# Fitting a nanobody to a charged face of glutaredoxin

The site on glutaredoxin posed a problem of mixed charge: acidic helical surface lay beside an arginine-bearing loop, with tyrosines nearby. A binder had to suit both charges and pay for stripping water from them. All structures and binding outcomes here were computed, not measured.

The glutaredoxin target: MKPVQIYTTPTCGYCAAAKRLLTSKGVSYAEVDVAAHPARRAEMMERAGGRRTVPQIFIDGQHVGGCDDLYELNETGKLDPMLQD

The starting nanobody: QVQLQESGGGSVQAGGSLKLSCAASGRTSKIKRMGWFRQAPGQDREFVATISRYHFTDYADSVKGRFTISRDNAKNTGYLQMNSLKPEDTAVYYCAASLNFDPLYDDEYDYWGQGTQVTVSS

Structure prediction before any mutation:
């Protein structure tokens, strides 16, 4: 499985939905809590092309977007190939 | 290439309810987000609610707990259930649609309806 990194906050329902989808694929993701680490929000925004909202998701270092983008990749059959080695 | 038509507006007493509909036609398979905005006389247009095609929602603080946005992707129709209406909810309500997920709270949506009047009397 390719490495996955997700930027989140603890109370974010969209972050929970994104994590549920990744878990259903058997993916271990590295979570970055931007509420606990405010300097990491600036890092997220720079990597995400200026997007300020959580979640922001990176697969193998590539920005795929937020929760809606992840769900669309899955619905269109594109997510599984991106996750596989 | 997307047209939006609102319906369901009207007059109601404070505490009442209305349900707005927004029928989309044209190239509707590309609609990723639908939203509702409102504009009272002499005020700027303000965000009310938004919903993605995957049913992720958000609301303005002023309407949370009273309004519910929904959409039926098969019918290409969005809805706004408005309960516990107050006189300050009086406005023209606009449906909006976007081909992208990114516009949440701002008026960068790609397509707009002509609006439907909601009037709430004390």
């Amino acid at each position: 499985m390719k490495p996955v990194q997700i930027y989140t906050t603890p109370t974010c329902g969209y972050c929970a939905a994104a994590k549920r989808l990744l878990t259903s694929k058997g993916v271990s993701y590295a979570e970055v809590d931007v509420a606990a680490h405010p300097a990491r929000r600036a890092e997220m925004m720079e990597r995400a092309g200026g997007r300020r909202t959580v979640p922001q998701i990176f697969i193998d270092g590539q920005h795929v977007g937020g929760c809606d983008d992840l769900y669309e990749l899955n619905e269109t059959g594109k997510l599984d190939p991106m996750l596989q080695d | 290439q997307v047209q939006l038509q609102e319906s369901g507006g009207g007059s109601v007493q404070a505490g009442g309810s209305l349900k707005l509909s927004c029928a989309a036609s044209g190239r509707t398979s590309k609609i990723k987000r639908m939203g509702w905005f409102r504009q009272a006389p002499g005020q700027d247009r303000e965000f009310v609610a938004t919903i993605s095609r995957y049913h992720f929602t958000d609301y303005a603080d002023s309407v949370k707990g009273r309004f519910t946005i929904s959409r039926d992707n098969a019918k290409n129709t969005g809805y706004l259930q408005m309960n516990s209406l107050k006189p300050e909810d009086t406005a023209v309500y606009y449906c909006a649609a976007s081909l992208n997920f990114d516009p949440l709270y701002d008026d960068e949506y790609d397509y707009w309806g002509q609006g439907t009047q909601v009037t709430v009397s004390s």

Numbering runs sequentially along each chain, not by an antibody scheme. Every swap was made in the binder, on the running best at the time.

## Tyr54 to Arg

Tyr54, in CDR2, lay against the target's Asp68, Tyr71, Glu72 and Glu75, hydrogen-bonding to Glu75. The swap sharply reduced predicted engagement relative to the running best. The variant could not be placed reliably. Arginine matched the local charge, but this helical surface probably needed the flat ring.

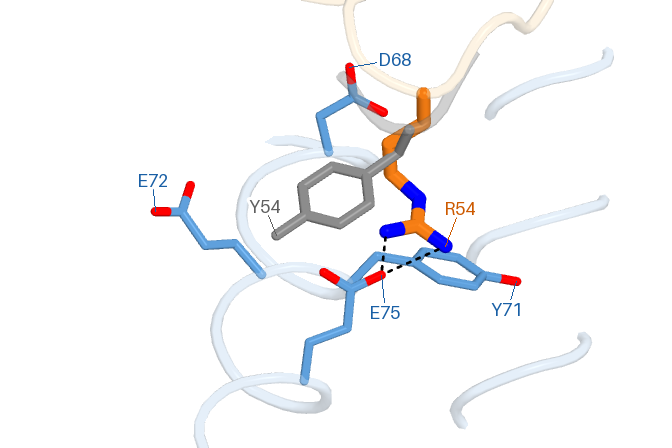
Tyr54 to Arg, with the old side chain gray, the new one orange, and target Asp68, Tyr71, Glu72 and Glu75 blue. Dashes in these pictures mark polar contacts in a single prediction; the text counts only contacts that most of the models share.

## Asp102 to His

Asp102, in CDR3, formed a salt bridge with the target's Arg51. This candidate was predicted to bind far more weakly than the running best. Its docking was uncertain, perhaps because a mostly neutral histidine could not keep this design's ionic link to the target loop.

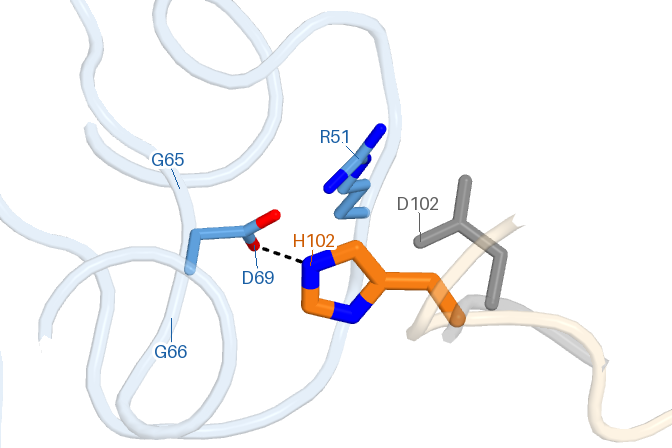
Asp102 to His near target Arg51 and Asp69.

## Ser52 to Tyr, Tyr54 to Arg and Phe56 to Tyr

In CDR2, Ser52 hydrogen-bonded to target Asp68, Tyr54 covered the acidic helix, and Phe56 nestled among target Tyr14, Ala17, Cys67, Asp68 and Tyr71. The computed outcome was a steep decline. No dependable arrangement emerged. Arg54 had been damaging alone, so the other swaps could not be judged.

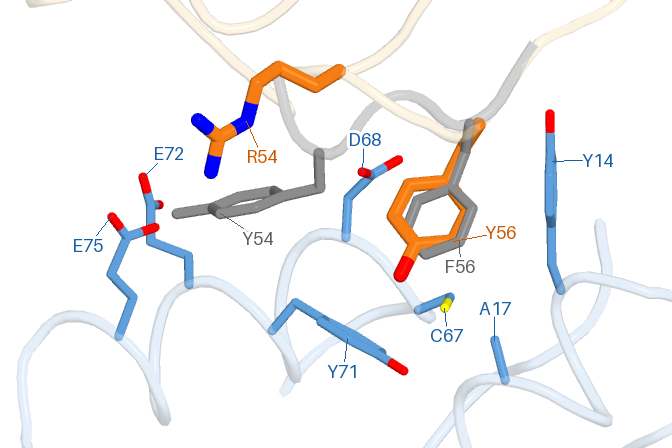
Phe56 to Tyr and Tyr54 to Arg, overlaid on the earlier pose beside target Tyr14, Tyr71 and Glu72.

## Arg53 to Lys, Asn100 to Ile and Leu104 to Glu

Arg53, in CDR2, grazed target Glu72 and Glu75. In CDR3, Asn100 had no lasting contact and Leu104 brushed target Thr53. Together, the swaps seemed to help predicted binding, and this candidate became the running best.

Lys53 formed a salt bridge with target Glu72, while Ile100 only skimmed target Arg51. Glu104 paired with the target's Arg51 and Arg52 and hydrogen-bonded to the loop backbone and Thr53. Binder Tyr105 gained a hydrogen bond to target Arg52, although Tyr54 lost its bond to Glu75. Binder Asp102 traded its salt bridge for a backbone hydrogen bond to Arg51. An acid in a basic loop was a plausible source of the gain, but no swap was isolated here.

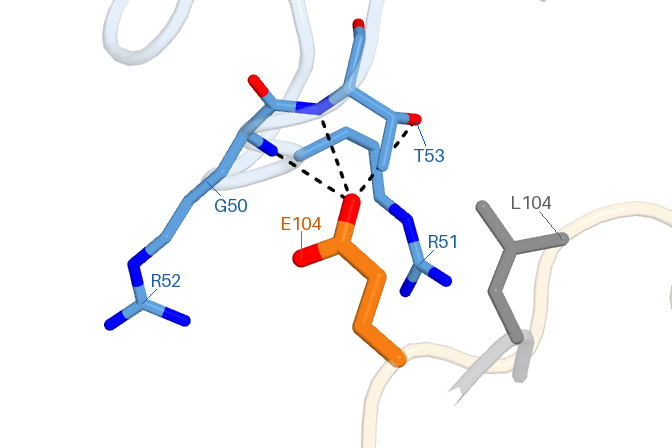
Leu104 to Glu beside target Arg51, Arg52 and Thr53, with the old binder overlaid on the new pose.

## Phe56 to Leu

Phe56 sat between the target's Tyr14 and Tyr71, also touching Ala17, Cys67 and Asp68. The modelled interaction suffered badly. With no trustworthy pose to inspect, the likely reading was that a hydrophobic side chain alone could not replace the ring's shape.

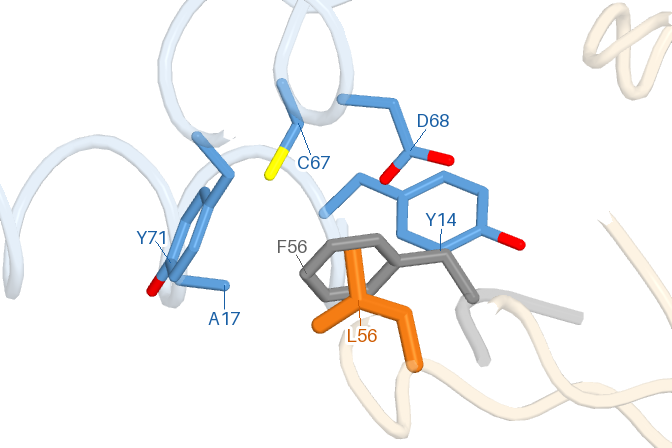
Phe56 to Leu among target Tyr14, Ala17, Cys67 and Tyr71.

## Phe56 to Tyr, Asp102 to Asn and Tyr105 to Asn

Phe56 occupied its niche by target Tyr14, Asp102 bonded through its backbone to target Arg51, and Tyr105 leaned on and hydrogen-bonded to target Arg52. Predicted engagement fell far below the running best. The complex could not be modelled with confidence, and blame could not be divided among the swaps.

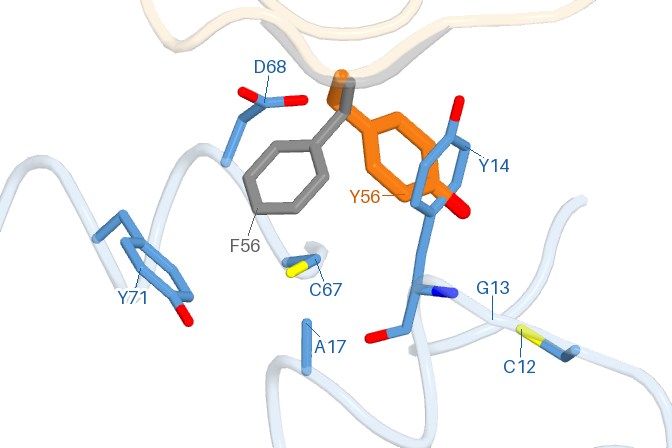
Phe56 to Tyr, overlaid on the earlier pose near target Tyr14, Cys67 and Tyr71.

## Asp102 to Arg

Besides its backbone bond to target Arg51, Asp102 sat near the like-charged target Asp68 and Asp69. This candidate was predicted to bind more strongly and became the running best.

Arg102 kept the backbone bond, lay against target Tyr14 and Thr53, and hydrogen-bonded to the backbone of target Val54. Binder Arg33, Asp58 and the Phe56 backbone all gained hydrogen bonds to target Tyr14. With Glu104 now serving the basic loop, the swap probably removed repulsion while adding useful reach.

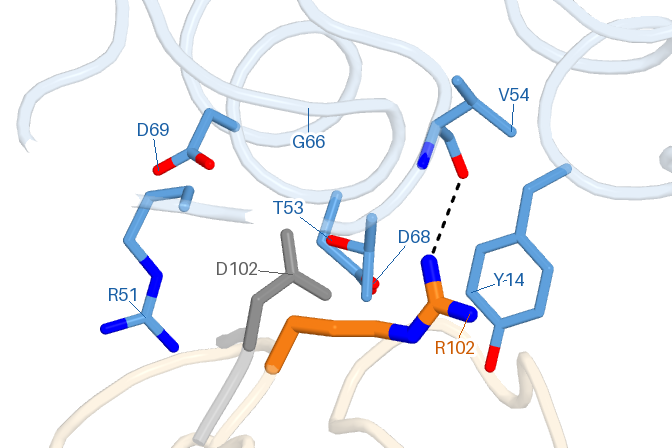
Asp102 to Arg among target Tyr14, Thr53, Val54, Asp68 and Asp69.

## Glu104 to Val

Glu104 held the target's Arg51, Arg52 and Thr53 through salt bridges and hydrogen bonds. The result was a large decline in computed binding. Val104 made no persistent contact, and both binder Arg102's backbone bond and binder Glu108's salt bridge to target Arg51 disappeared. The acid had apparently anchored this stretch of CDR3.

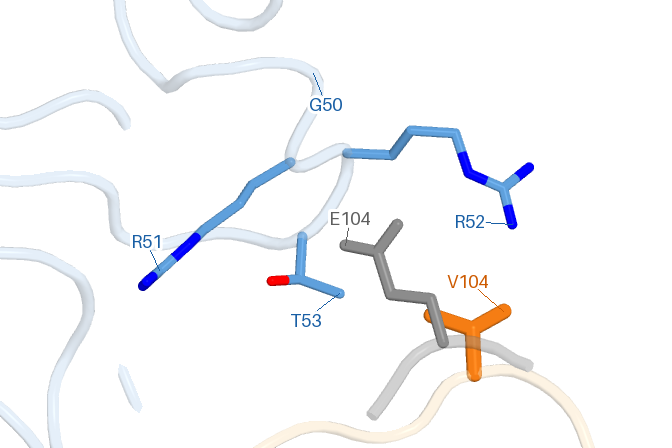
Glu104 to Val beside target Arg51, Arg52 and Thr53.

## Phe56 to Ser

Phe56 filled its niche and now also bonded through its backbone to target Tyr14. The swap seemed to hurt predicted binding severely. No convincing pose remained. Serine presumably left empty the space that even leucine had filled inadequately.

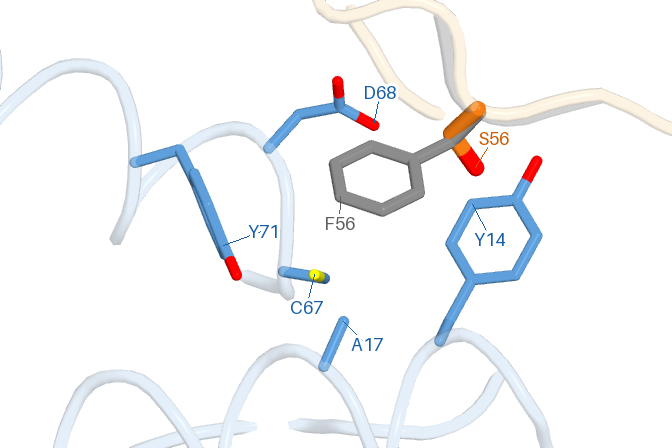
Phe56 to Ser, overlaid on the earlier pose between target Tyr14 and Tyr71.

## Arg102 to Tyr

Arg102 touched the target's Tyr14, Thr53 and the backbone of Val54, and bonded to Arg51. The predicted interaction suffered greatly. Tyr102 instead lay against target Arg51, Asp68 and Asp69, hydrogen-bonding to both aspartates. Binder Arg33, Phe56 and Asp58 lost their bonds to target Tyr14, a loss the new contacts apparently could not repay.

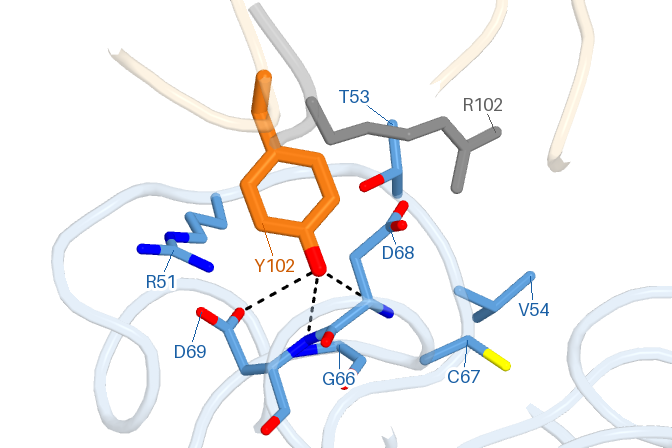
Arg102 to Tyr near target Arg51, Val54, Asp68 and Asp69.

## Asp107 to Ser

Asp107, in CDR3, had no regular partner on the target. The swap improved predicted engagement, making this candidate the running best. Ser107 also stayed clear of the target, so contacts did not explain the gain.

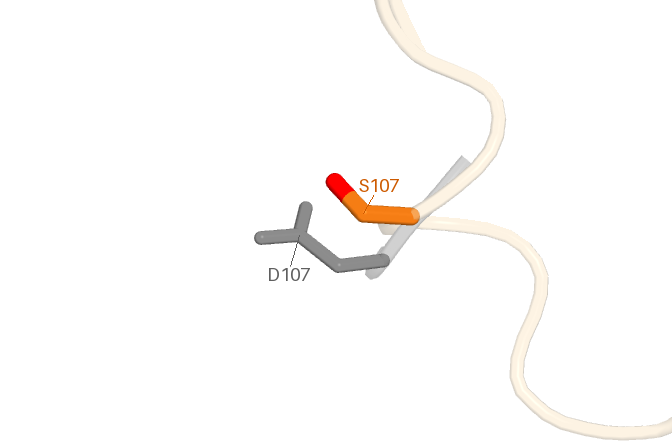
Asp107 to Ser, with no target residue close enough to draw.

## Phe56 to Trp, Phe101 to Lys and Arg102 to Ser

Phe56 sat between the target tyrosines, Phe101 in CDR3 covered target Asp68, Asp69 and Glu72, and Arg102 reached target Tyr14 and Val54. This candidate was expected to bind much more weakly than the running best. Its placement was unreliable, and with several interface side chains altered, none could be singled out.

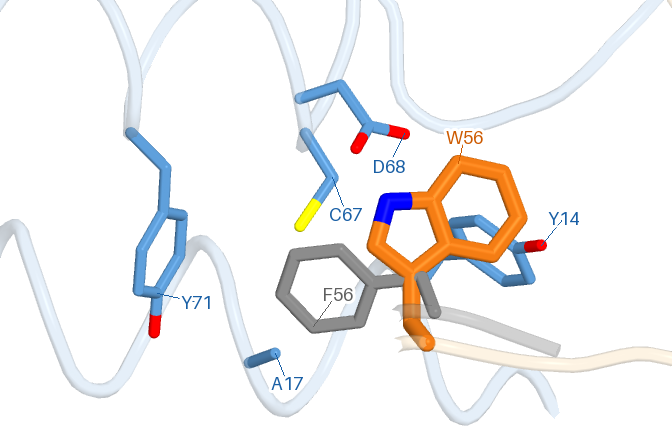
Phe56 to Trp, overlaid on the earlier pose near target Tyr14, Ala17 and Tyr71.

## Pro103 to Ala

Pro103, in CDR3, made only glancing contact with target Arg51. Computed binding declined steeply. Ala103 had no stable contact, and binder Arg102 now pressed against the like-charged target Arg51. The bonds from binder Arg33, Phe56 and Asp58 to target Tyr14 vanished, though the Thr57 backbone gained one. Proline's rigidity had probably kept its neighbor aimed.

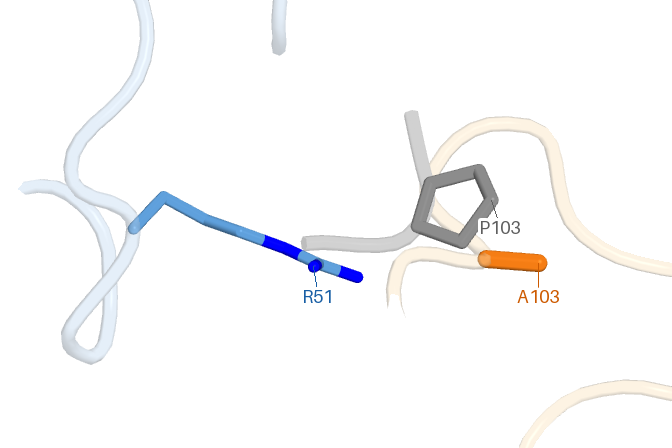
Pro103 to Ala beside target Arg51.

## Arg102 to Thr

Arg102 spanned the gap between target Tyr14 and the Thr53–Val54 stretch. The swap appeared very harmful to predicted binding. Thr102 retained only the backbone bond to target Arg51, and the bonds around target Tyr14 shifted as they had with Ala103. Threonine was probably too short.

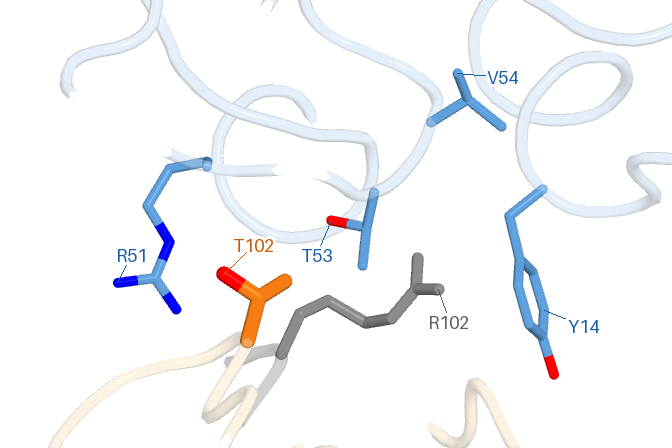
Arg102 to Thr near target Tyr14, Arg51, Thr53 and Val54.

## Arg102 to Gln

Arg102 rested on target Tyr14 and Thr53 while bonding to the Arg51 and Val54 backbone contacts' shared loop region. The modelled interaction suffered heavily. Gln102 kept its backbone bond to target Arg51 and hydrogen-bonded to target Thr53 and Gln56, yet the same bonds to Tyr14 gave way to the one from binder Thr57. Polarity apparently could not replace arginine's length and flat, charged tip.

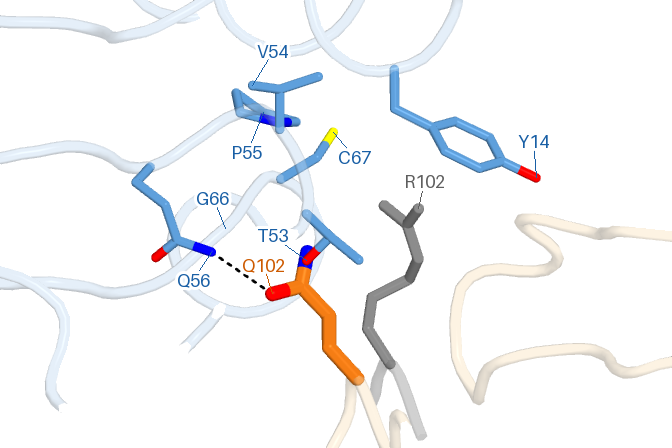
Arg102 to Gln near target Tyr14, Thr53, Val54 and Gln56.

## Lys53 to Tyr, Arg102 to Tyr and Pro103 to Trp

Lys53 paired with target Glu72, Arg102 reached target Tyr14 and Val54, and Pro103 brushed target Arg51. Predicted engagement dropped far below the running best, and no credible pose was found. Tyr102 alone had been costly, so the other swaps' effects remained unclear.

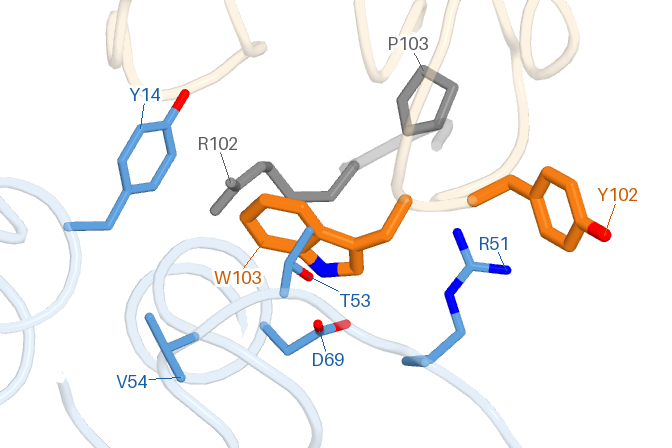
Pro103 to Trp and Arg102 to Tyr, overlaid on the earlier pose near target Tyr14, Arg51 and Asp69.

## What this target wants

The best design carried Lys53, Ile100, Arg102, Glu104 and Ser107. It had a confidently modelled interface and was predicted to bind far better than the start.

Its sequence: QVQLQESGGGSVQAGGSLKLSCAASGRTSKIKRMGWFRQAPGQDREFVATISKYHFTDYADSVKGRFTISRDNAKNTGYLQMNSLKPEDTAVYYCAASLIFRPEYDSEYDYWGQGTQVTVSS

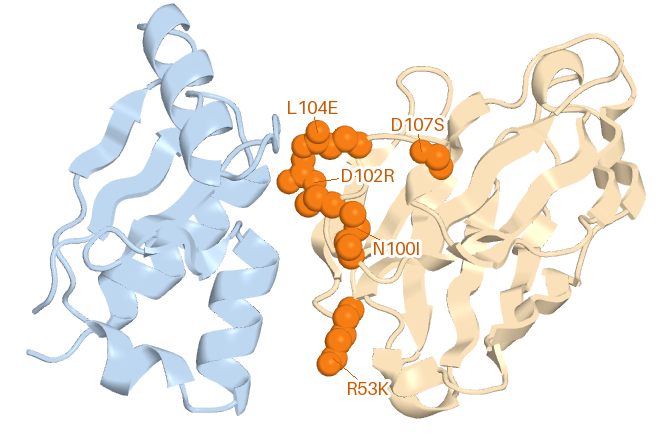
The final complex, with the target pale blue, the binder pale orange and the changed side chains as orange spheres.

On the helical side, the predictions favor binder rings: Phe56 between the target's Tyr14 and Tyr71, and Tyr54 along the acidic helix. Binder Phe101 also covered that helix, while Arg33 and Lys53 paired with target Asp68 and Glu72, though none of these was tested alone.

At the target's basic loop, they favor an acid at binder position 104, supported by Tyr105 and Glu108. With that anchor in place, they favor arginine at 102, reaching target Tyr14 and Val54, and proline at 103. They prefer serine to aspartate at 107, for reasons unknown.

The predictions argue against shrinking Phe56, trading Tyr54's ring for a charge, making position 104 hydrophobic, loosening Pro103, or accepting new hydrogen bonds at 102 that cost the network around target Tyr14.